Talking through a nanobody against a YhcH/YjgK/YiaL family protein, one change at a time

Let's begin with K100, a lysine on a loop of the target. In the starting design, three residues near the end of the binder's CDR3 met it: Y110 and W111 lay against it, and D113 formed a salt bridge with it. A positive charge on a long, partly greasy stem offers a binder two things at once, a partner for acids and a surface for flat rings.

The target is a bacterial YhcH/YjgK/YiaL family protein, and the sequence shown may be one domain of it. The binder is a nanobody, numbered straight along its chain. The structures here are computer models, and the gains and losses in binding are likewise a model's predictions; nobody has observed them.

Target sequence: MILDSLENGSRYFPARSAMRAGLDFINKARAENPPDGRYDLDGENLYAIIQSYATAPVAEKLPESHRKYADIQSLLSGEEAIGWHPVEKLEVDTPYSEEKDIMFYRNAHGETLLLLVPGLFAVFYPHDAHKPGCSIDAPRDVRKIVVKVACP

Starting binder sequence: QVQLVESGGGSVQAGGSLRLSCAASGRTVSKLTMAWFRQAPGKERENVAVIRRKSDYAYYAESVKGRFTISRDNAKNTVYLQMNSLKPEDTAVYYCAALKHIVNDERDEYWYDYWGQGTQVTVSS

The predicted pose of the binder on its target:
């Protein structure tokens, strides 16, 4: 798991990597404010989703993980908390869906809350369980970019 | 297993009102995120409203905001869509849908596991 400023993004990934291309798209989107939807950056190997939603109470959400993709998450507007926990100690709530590339876990003690605001980015790998879209104090509207980077 | 049955569709003149009902069985509606979607002829299905599980928090499509209200009656295990100031553009088949979890994009039909058969709403000018 990574959480840092977008200004520090080049310190994590080589200039020609898929992760770097994803961060470049995030910075472009911050400047251009494109509409919600799917953006293919390199077919199924690299794509982004821009979505809008309201945050929900932490207690009402479950941690999730992906197997086919790593996530780069960044907000265009609003604020949210993202719960984080390593997957190996979590109990399964909803088995892996091949179609949706998602698995849900039961809530557990030892969750770390990450605060995400515009200008930051987070990276979640398949071994990172994450609970995105959590409210800090009350439901708030957010616009988020999720970049999906294919795992080998 | 959740089953959803819509009712209350029909024909009405522009400016009129209708109330759609979605009766659920197999799980209590308070433990489901419930949504209404609609599909007009020749158009893609679109979200109309969402009411979040365990909450009165609701979303509305911009085209219906201020005119439509989604609500929940836990005693009847039913979700309603009150549709006021109806326009010909509101003519569509309306679908009730349900989701067990809270996902980020609750307006995306992709996430909804359970669907009703749909009920026709026709608004004449």
């Amino acid at each position: 798991m990574i959480l840092d400023s977008l200004e520090n993004g080049s310190r994590y990934f080589p200039a020609r990597s898929a992760m770097r291309a994803g961060l470049d798209f995030i910075n472009k989107a911050r400047a251009e404010n494109p509409p919600d939807g799917r953006y293919d950056l390199d077919g199924e190997n690299l794509y982004a989703i821009i979505q809008s939603y309201a945050t929900a109470p932490v207690a009402e959400k479950l941690p999730e993980s992906h197997r086919k993709y790593a996530d780069i998450q960044s907000l265009l507007s609003g604020e949210e908390a993202i719960g984080w926990h390593p997957v190996e100690k979590l109990e399964v709530d909803t088995p892996y869906s091949e179609e949706k590339d998602i698995m849900f876990y039961r809530n557990a003690h030892g969750e770390t809350l990450l605060l995400l605001v515009p200008g930051l980015f987070a990276v979640f790998y398949p071994h990172d369980a994450h609970k995105p879209g959590c409210s800090i104090d009350a439901p708030r509207d957010v616009r988020k970019i999720v970049v999906k980077v294919a795992c080998p | 297993q959740v089953q959803l049955v819509e009712s209350g569709g029909g024909s009405v003149q522009a400016g009129g009102s209708l109330r759609l009902s979605c009766a659920a069985s197999g799980r209590t509606v308070s433990k489901l995120t419930m949504a209404w979607f609609r599909q007009a002829p020749g158009k893609e299905r679109e979200n109309v409203a969402v009411i979040r599980r365990k909450s009165d928090y609701a979303y509305y499509a911009e085209s219906v905001k201020g005119r439509f209200t989604i609500s929940r009656d836990n005693a009847k295990n039913t979700v309603y869509l009150q549709m006021n100031s109806l326009k010909p553009e509101d003519t569509a088949v309306y679908y009730c849908a349900a989701l067990k979890h809270i996902v980020n994009d609750e307006r995306d039909e992709y996430w909804y596991d359970y669907w009703g058969q749909g009920t026709q709403v026709t608004v004449s000018s």

The rest of the site was a strand running from Q51 to A54, the neighboring T55 and A56, then E60 and K61, with F104 and P132 further out. The binder's CDR2 covered A54 to A56, while CDR3 spanned most of the remainder. Each mutant below was compared with the parent sequence, meaning the best design up to that point.

1. Y57M was predicted to be neutral for binding. Y57 sits in CDR2, where its ring rested on the target's A54 and P139. The methionine kept P139 and let go of A54. Both side chains are sizeable and uncharged, which may be why one could stand in for the other beside such nonpolar neighbors. The parent sequence stayed as it was.

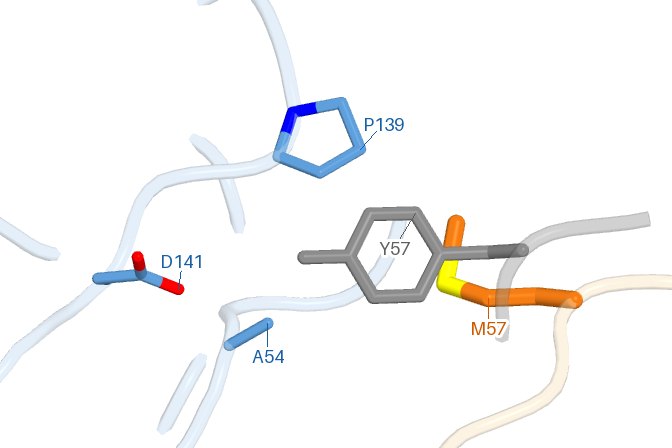
Close-up of Y57M, with the old side chain in gray, the new one in orange and the target's A54, P139 and D141 in blue. These views use one predicted model apiece and draw its polar contacts as dashes; only those that persist from model to model count as bonds in the text.

2. We scored the N104T variant; the predicted verdict was beneficial. N104, in CDR3, had packed against the target's Y53 and P132 and hydrogen-bonded to K61. T104 held both packing contacts but traded the K61 bond for one to Q51. Elsewhere, the backbone of W111 gained a hydrogen bond to K100. Threonine is small and can both pack and hydrogen-bond, which probably suited this mixed patch. T104 joined the parent sequence.

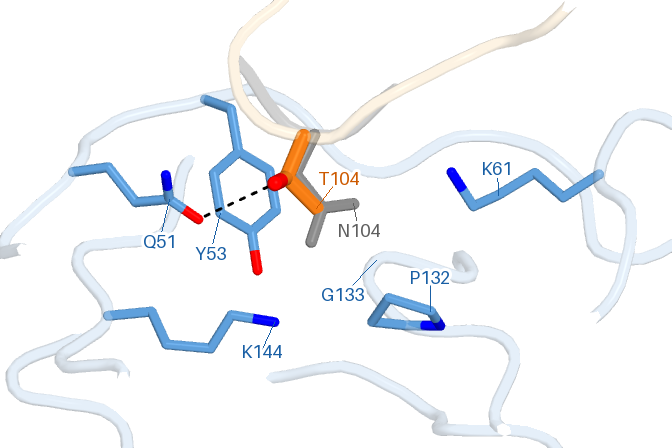
Close-up of N104T with the target's Q51, Y53, K61, P132, G133 and K144.

3. Were the binder to take on K31E, the predicted result would be no real change in binding. K31 belongs to CDR1 and had no steady contact with the target, and neither did the glutamate. The one difference was at a distance, where the binder's K54 no longer lay against E60. Even a reversed charge presumably had little to act on here. The change was not kept.

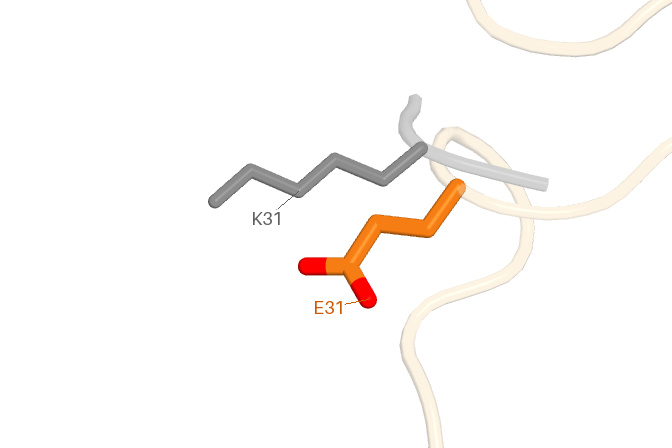
Close-up of K31E, where no target residue is close enough to be drawn.

4. Swapping in Y57D was predicted to leave a much weaker binder of the target. In the parent sequence Y57 packed on A54. With aspartate there, the model could not settle on a trustworthy placement, so there are no new contacts to read. A likely reason is that a short, charged side chain is a poor replacement for a ring resting on an alanine. Y57 stayed.

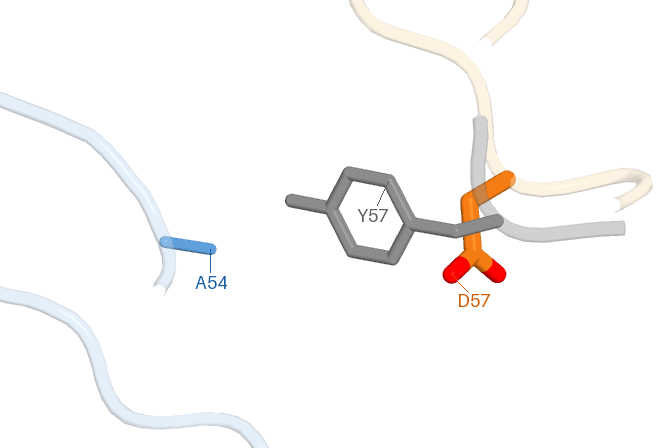
Close-up of Y57D with the target's A54.

5. R52K was predicted to be highly unfavorable for binding. R52, in CDR2, used its side chain to hydrogen-bond to the backbone of the target's A54 and T55. Lysine keeps the positive charge, yet the model again found no placement it could trust. Arginine can make more hydrogen bonds than lysine, so charge alone was perhaps not enough. R52 was retained.

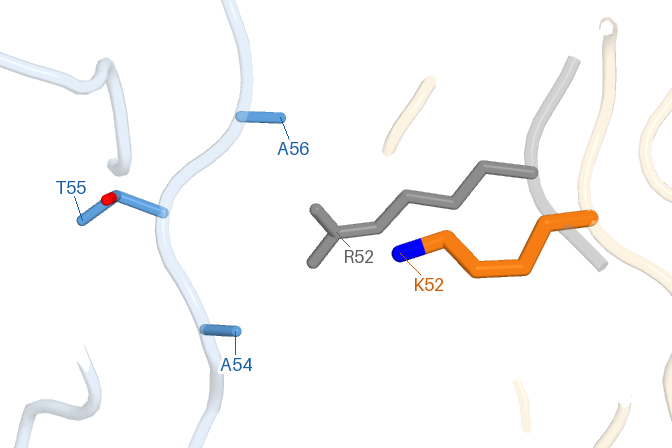
Close-up of R52K with the target's A54, T55 and A56.

6. We scored the I102N variant; the predicted verdict was detrimental. I102, in CDR3, had packed on A56, E60 and K61, and its backbone had bonded to K61. N102 gave up A56 and bonded instead to the backbone of E60, while V103 took over the backbone bond to K61. T104 lost both its bond to Q51 and its packing on P132. Swapping a greasy side chain for a polar one probably cost packing that the new bond did not repay. I102 stayed in the parent sequence.

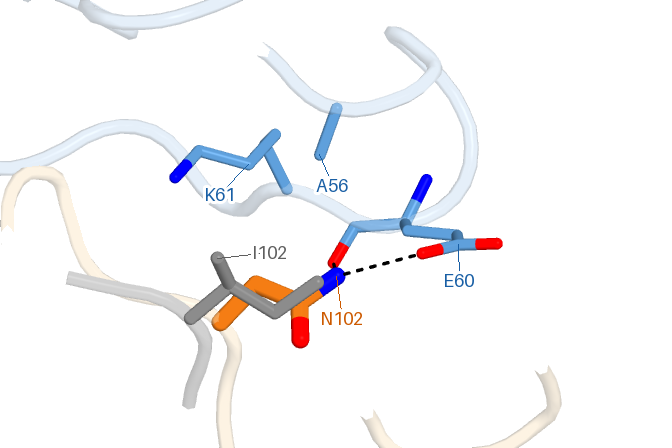
Close-up of I102N with the target's A56, E60 and K61.

7. Were the binder to take on Y57R, the predicted result would be a large loss of binding. This was the same CDR2 tyrosine over A54, now exchanged for a long, positively charged side chain. No dependable pose came back. Since aspartate had failed here too, and methionine had not, charge of either sign seems unwelcome at this spot. The parent sequence was unchanged.

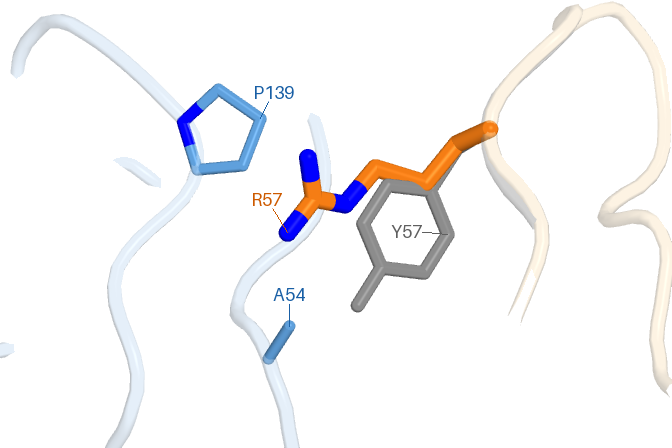
Close-up of Y57R, with the variant laid onto the earlier design's pose and the target's A54 and P139 drawn.

8. Swapping in R107F was predicted to leave a weaker binder of the target. R107, in CDR3, had bonded to the backbone of S52 in the starting design, but in this parent sequence it only grazed S52 and Y53. F107 grazed S52 alone. Y57 picked up P139, and Y110 now bonded to K100 through its side chain instead of its backbone. Phenylalanine cannot offer arginine's hydrogen bonds, though contacts this light explain the loss only in part. R107 remained.

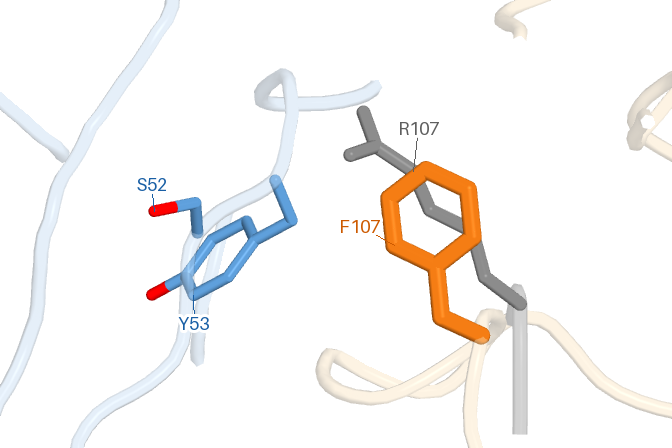
Close-up of R107F with the target's S52 and Y53.

9. Y110F was predicted to be highly favorable for binding. The two side chains differ by a single hydroxyl. Y110 had used it to bond to the backbone of E99, and had also packed on K100 and bonded to it through its own backbone. F110 lost both bonds but packed on E99 as well as K100. The ring was evidently worth more than the hydroxyl, although the contacts alone would not have foretold so large a gain. F110 was carried forward.

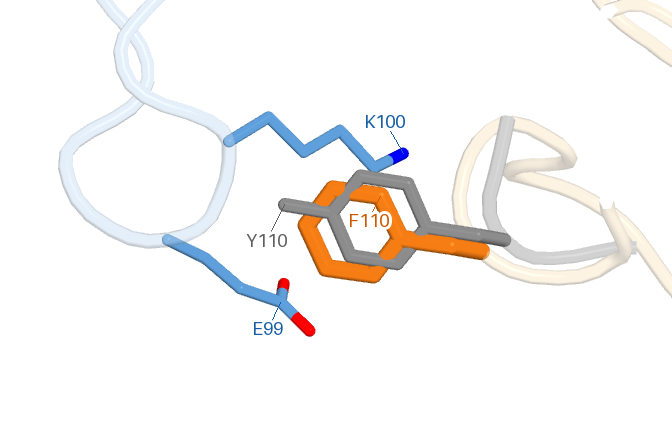
Close-up of Y110F with the target's E99 and K100.

10. We scored the Y112S variant; the predicted verdict was strongly detrimental. Y112, in CDR3, had only brushed the target's K100, and with serine there the model lost confidence in the whole placement. So slight a contact doesn't explain so big a drop. The large ring may matter more to the shape of the loop than to the target, but that is a guess. Y112 stayed.

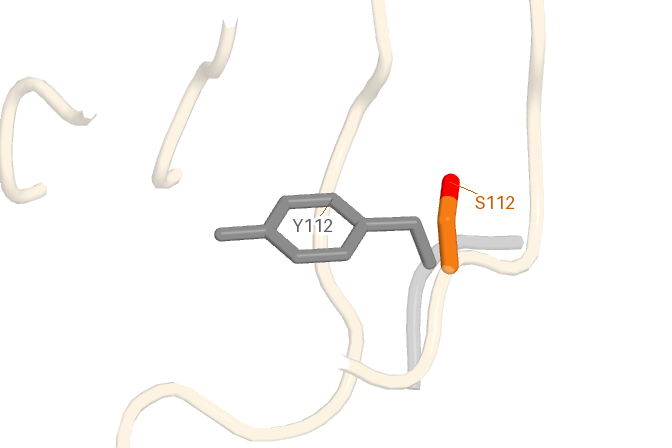
Close-up of Y112S, with the variant laid onto the earlier design's pose and no target residue close enough to be drawn.

11. Were the binder to take on F110I, the predicted result would be a large loss of binding. F110 had packed on E99 and K100; the isoleucine merely skimmed them. I102 also lost its packing on E60, while K54 regained its own. Isoleucine is greasy but not flat, which suggests that an aromatic ring, more than greasiness, was what counted here. F110 was kept.

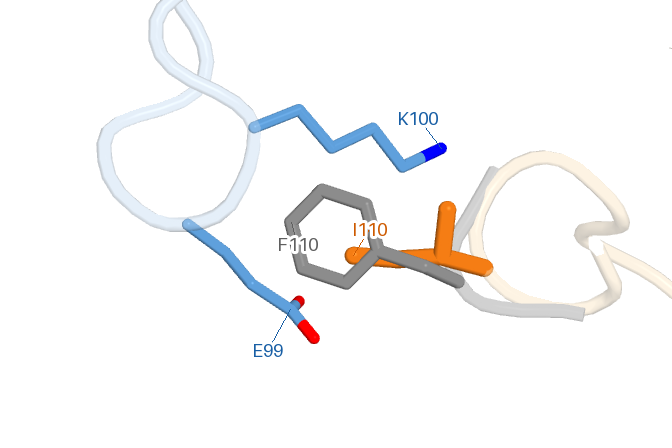
Close-up of F110I with the target's E99 and K100.

12. Swapping in V103I was predicted to leave a stronger binder of the target. V103, in CDR3, had lightly touched K61 and F104. I103 packed properly on F104, and the backbone of F110 regained a hydrogen bond to K100. Isoleucine is one carbon larger than valine, probably enough to fill out the contact with that phenylalanine. I103 entered the parent sequence.

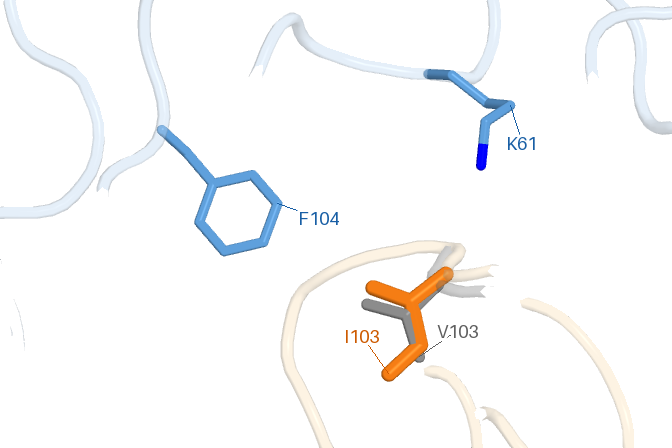
Close-up of V103I with the target's K61 and F104.

13. F110V was predicted to be highly unfavorable for binding. The phenylalanine had packed on E99 and K100 and bonded to K100 through its backbone. V110 only brushed K100, and D105 lost its hydrogen bond to Q51. Valine is smaller still than isoleucine and has no ring, so it probably left much of this surface uncovered. The parent sequence held.

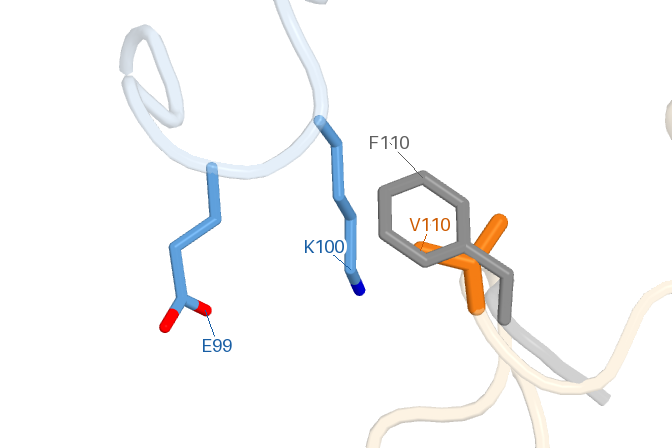
Close-up of F110V with the target's E99 and K100.

14. We scored the F110W variant; the predicted verdict was inconsequential. The tryptophan packed on the target's E99 and K100 and kept the backbone bond to K100, just as F110 had. A second, larger aromatic side chain seems to do the same job. With nothing gained, F110 stayed.

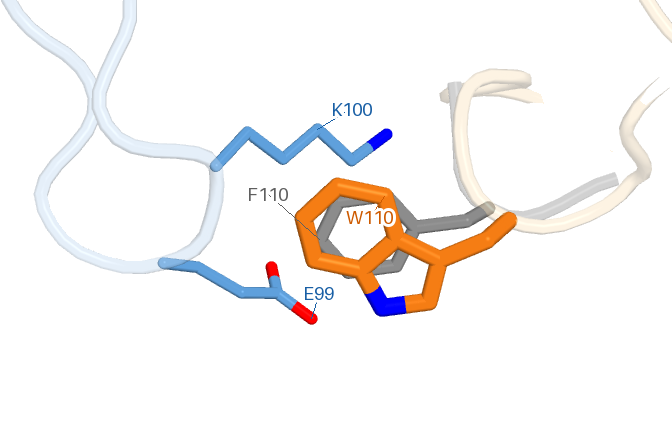
Close-up of F110W with the target's E99 and K100.

15. Were the binder to take on T104W, the predicted result would be a large loss of binding. T104 had bonded to Q51 and packed on Y53 and P132. W104 touched more of the target, packing on I49, Q51, Y53, K144 and V146, but lost the Q51 bond and P132. F110 also lost its backbone bond to K100. The tryptophan was probably too bulky for this spot, a reminder that more contact is not always better contact. T104 remained.

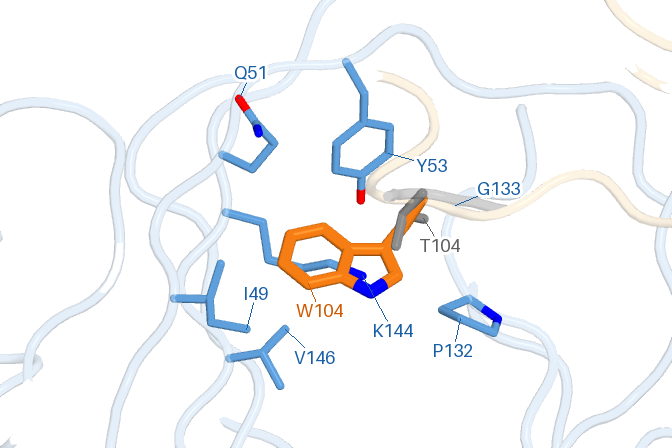
Close-up of T104W with the target's I49, Q51, Y53, P132, G133, K144 and V146.

16. Swapping in R107A was predicted to leave a weaker binder of the target. In this parent sequence R107 again bonded to the backbone of S52, and alanine reached nothing steadily. The D105 bond to Q51 and the F110 backbone bond to K100 went too. Alanine has no polar group to replace arginine's, which fits the loss. R107 was kept.

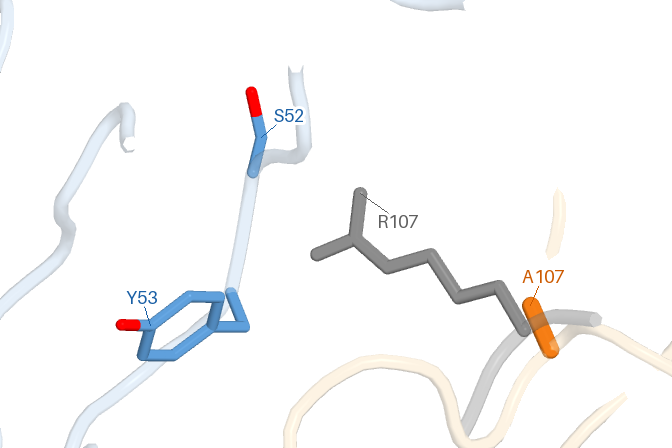
Close-up of R107A with the target's S52 and Y53.

17. F110R was predicted to be highly unfavorable for binding. The packing on E99 and K100 and the backbone bond to K100 were all gone, leaving a faint touch on K100. Arginine has no aromatic ring, and its positive charge facing the target's lysine may have made matters worse. F110 stayed in the parent sequence.

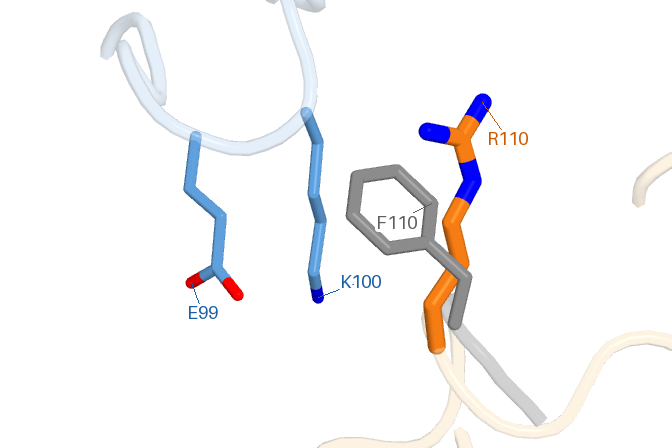
Close-up of F110R with the target's E99 and K100.

18. We scored the D113R variant; the predicted verdict was strongly detrimental. D113, in CDR3, had held a salt bridge with the target's K100; R113 just grazed T94. The binder's R53 and K54 gained salt bridges with E60, but H101 lost T94 and F104, and I102 lost its backbone bond to K61. Putting a positive charge where an acid had met a lysine probably turned attraction into repulsion. D113 stayed.

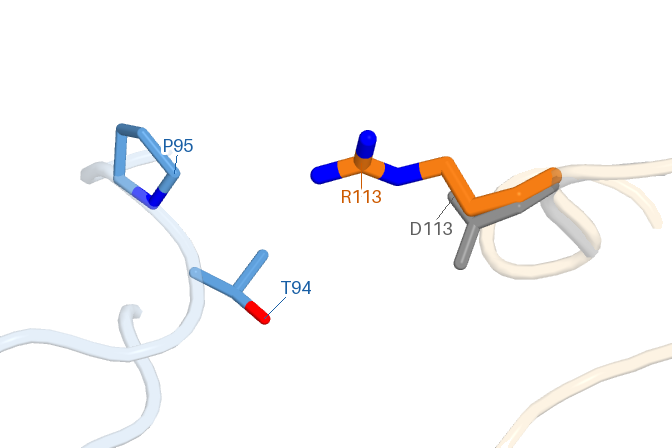
Close-up of D113R, with the old binder laid onto the new pose and the target's T94 and P95 drawn.

The best design overall therefore carried N104T, Y110F and V103I, and was predicted to bind far better than the starting one.

Final binder sequence: QVQLVESGGGSVQAGGSLRLSCAASGRTVSKLTMAWFRQAPGKERENVAVIRRKSDYAYYAESVKGRFTISRDNAKNTVYLQMNSLKPEDTAVYYCAALKHIITDERDEFWYDYWGQGTQVTVSS

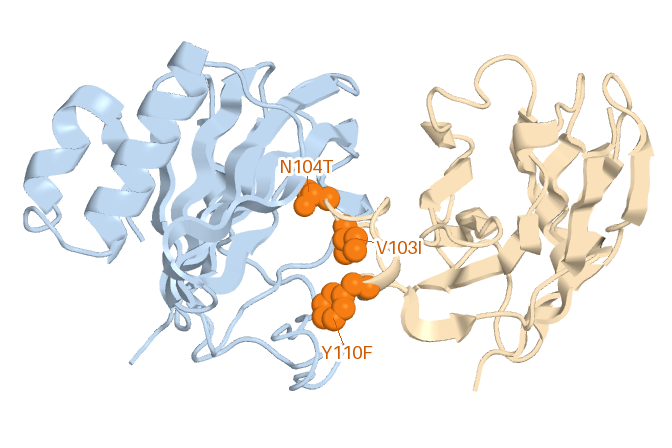
The whole final complex, with the target in pale blue, the binder in pale orange and the side chains that differ from the start as orange spheres.

So what does this target want from a binder, as far as the predictions go? Around its K100 they favor a flat aromatic side chain at position 110. Phenylalanine and tryptophan scored alike, tyrosine trailed well behind phenylalanine, and isoleucine, valine and arginine all did badly. They also favor keeping the acid at 113, where arginine, the only alternative tried, failed.

Along the strand and the loop after it, they favor arginine at 52, where even lysine was a poor substitute, and arginine at 107 over phenylalanine or alanine. Position 57 calls for a sizeable uncharged side chain: tyrosine or methionine, not aspartate or arginine, though methionine was tried only in the starting design. Position 104 suits a small polar residue, threonine ahead of asparagine, and not a bulky tryptophan.

Nearer K61 and F104, a greasy residue is preferred at 102, and isoleucine over valine at 103. Tyrosine at 112 is best left alone, even though its contacts don't say why. Position 31 looks tolerant, on the evidence of one change. The contacts made by H101, D105 and W111 were never tested directly, so their worth is still open.

Lastly, don't count contacts. K54's packing on E60 came and went without tracking the outcome, and the tryptophan at 104 touched more residues yet scored far worse. What the predictions rewarded was the right kind of side chain in each place.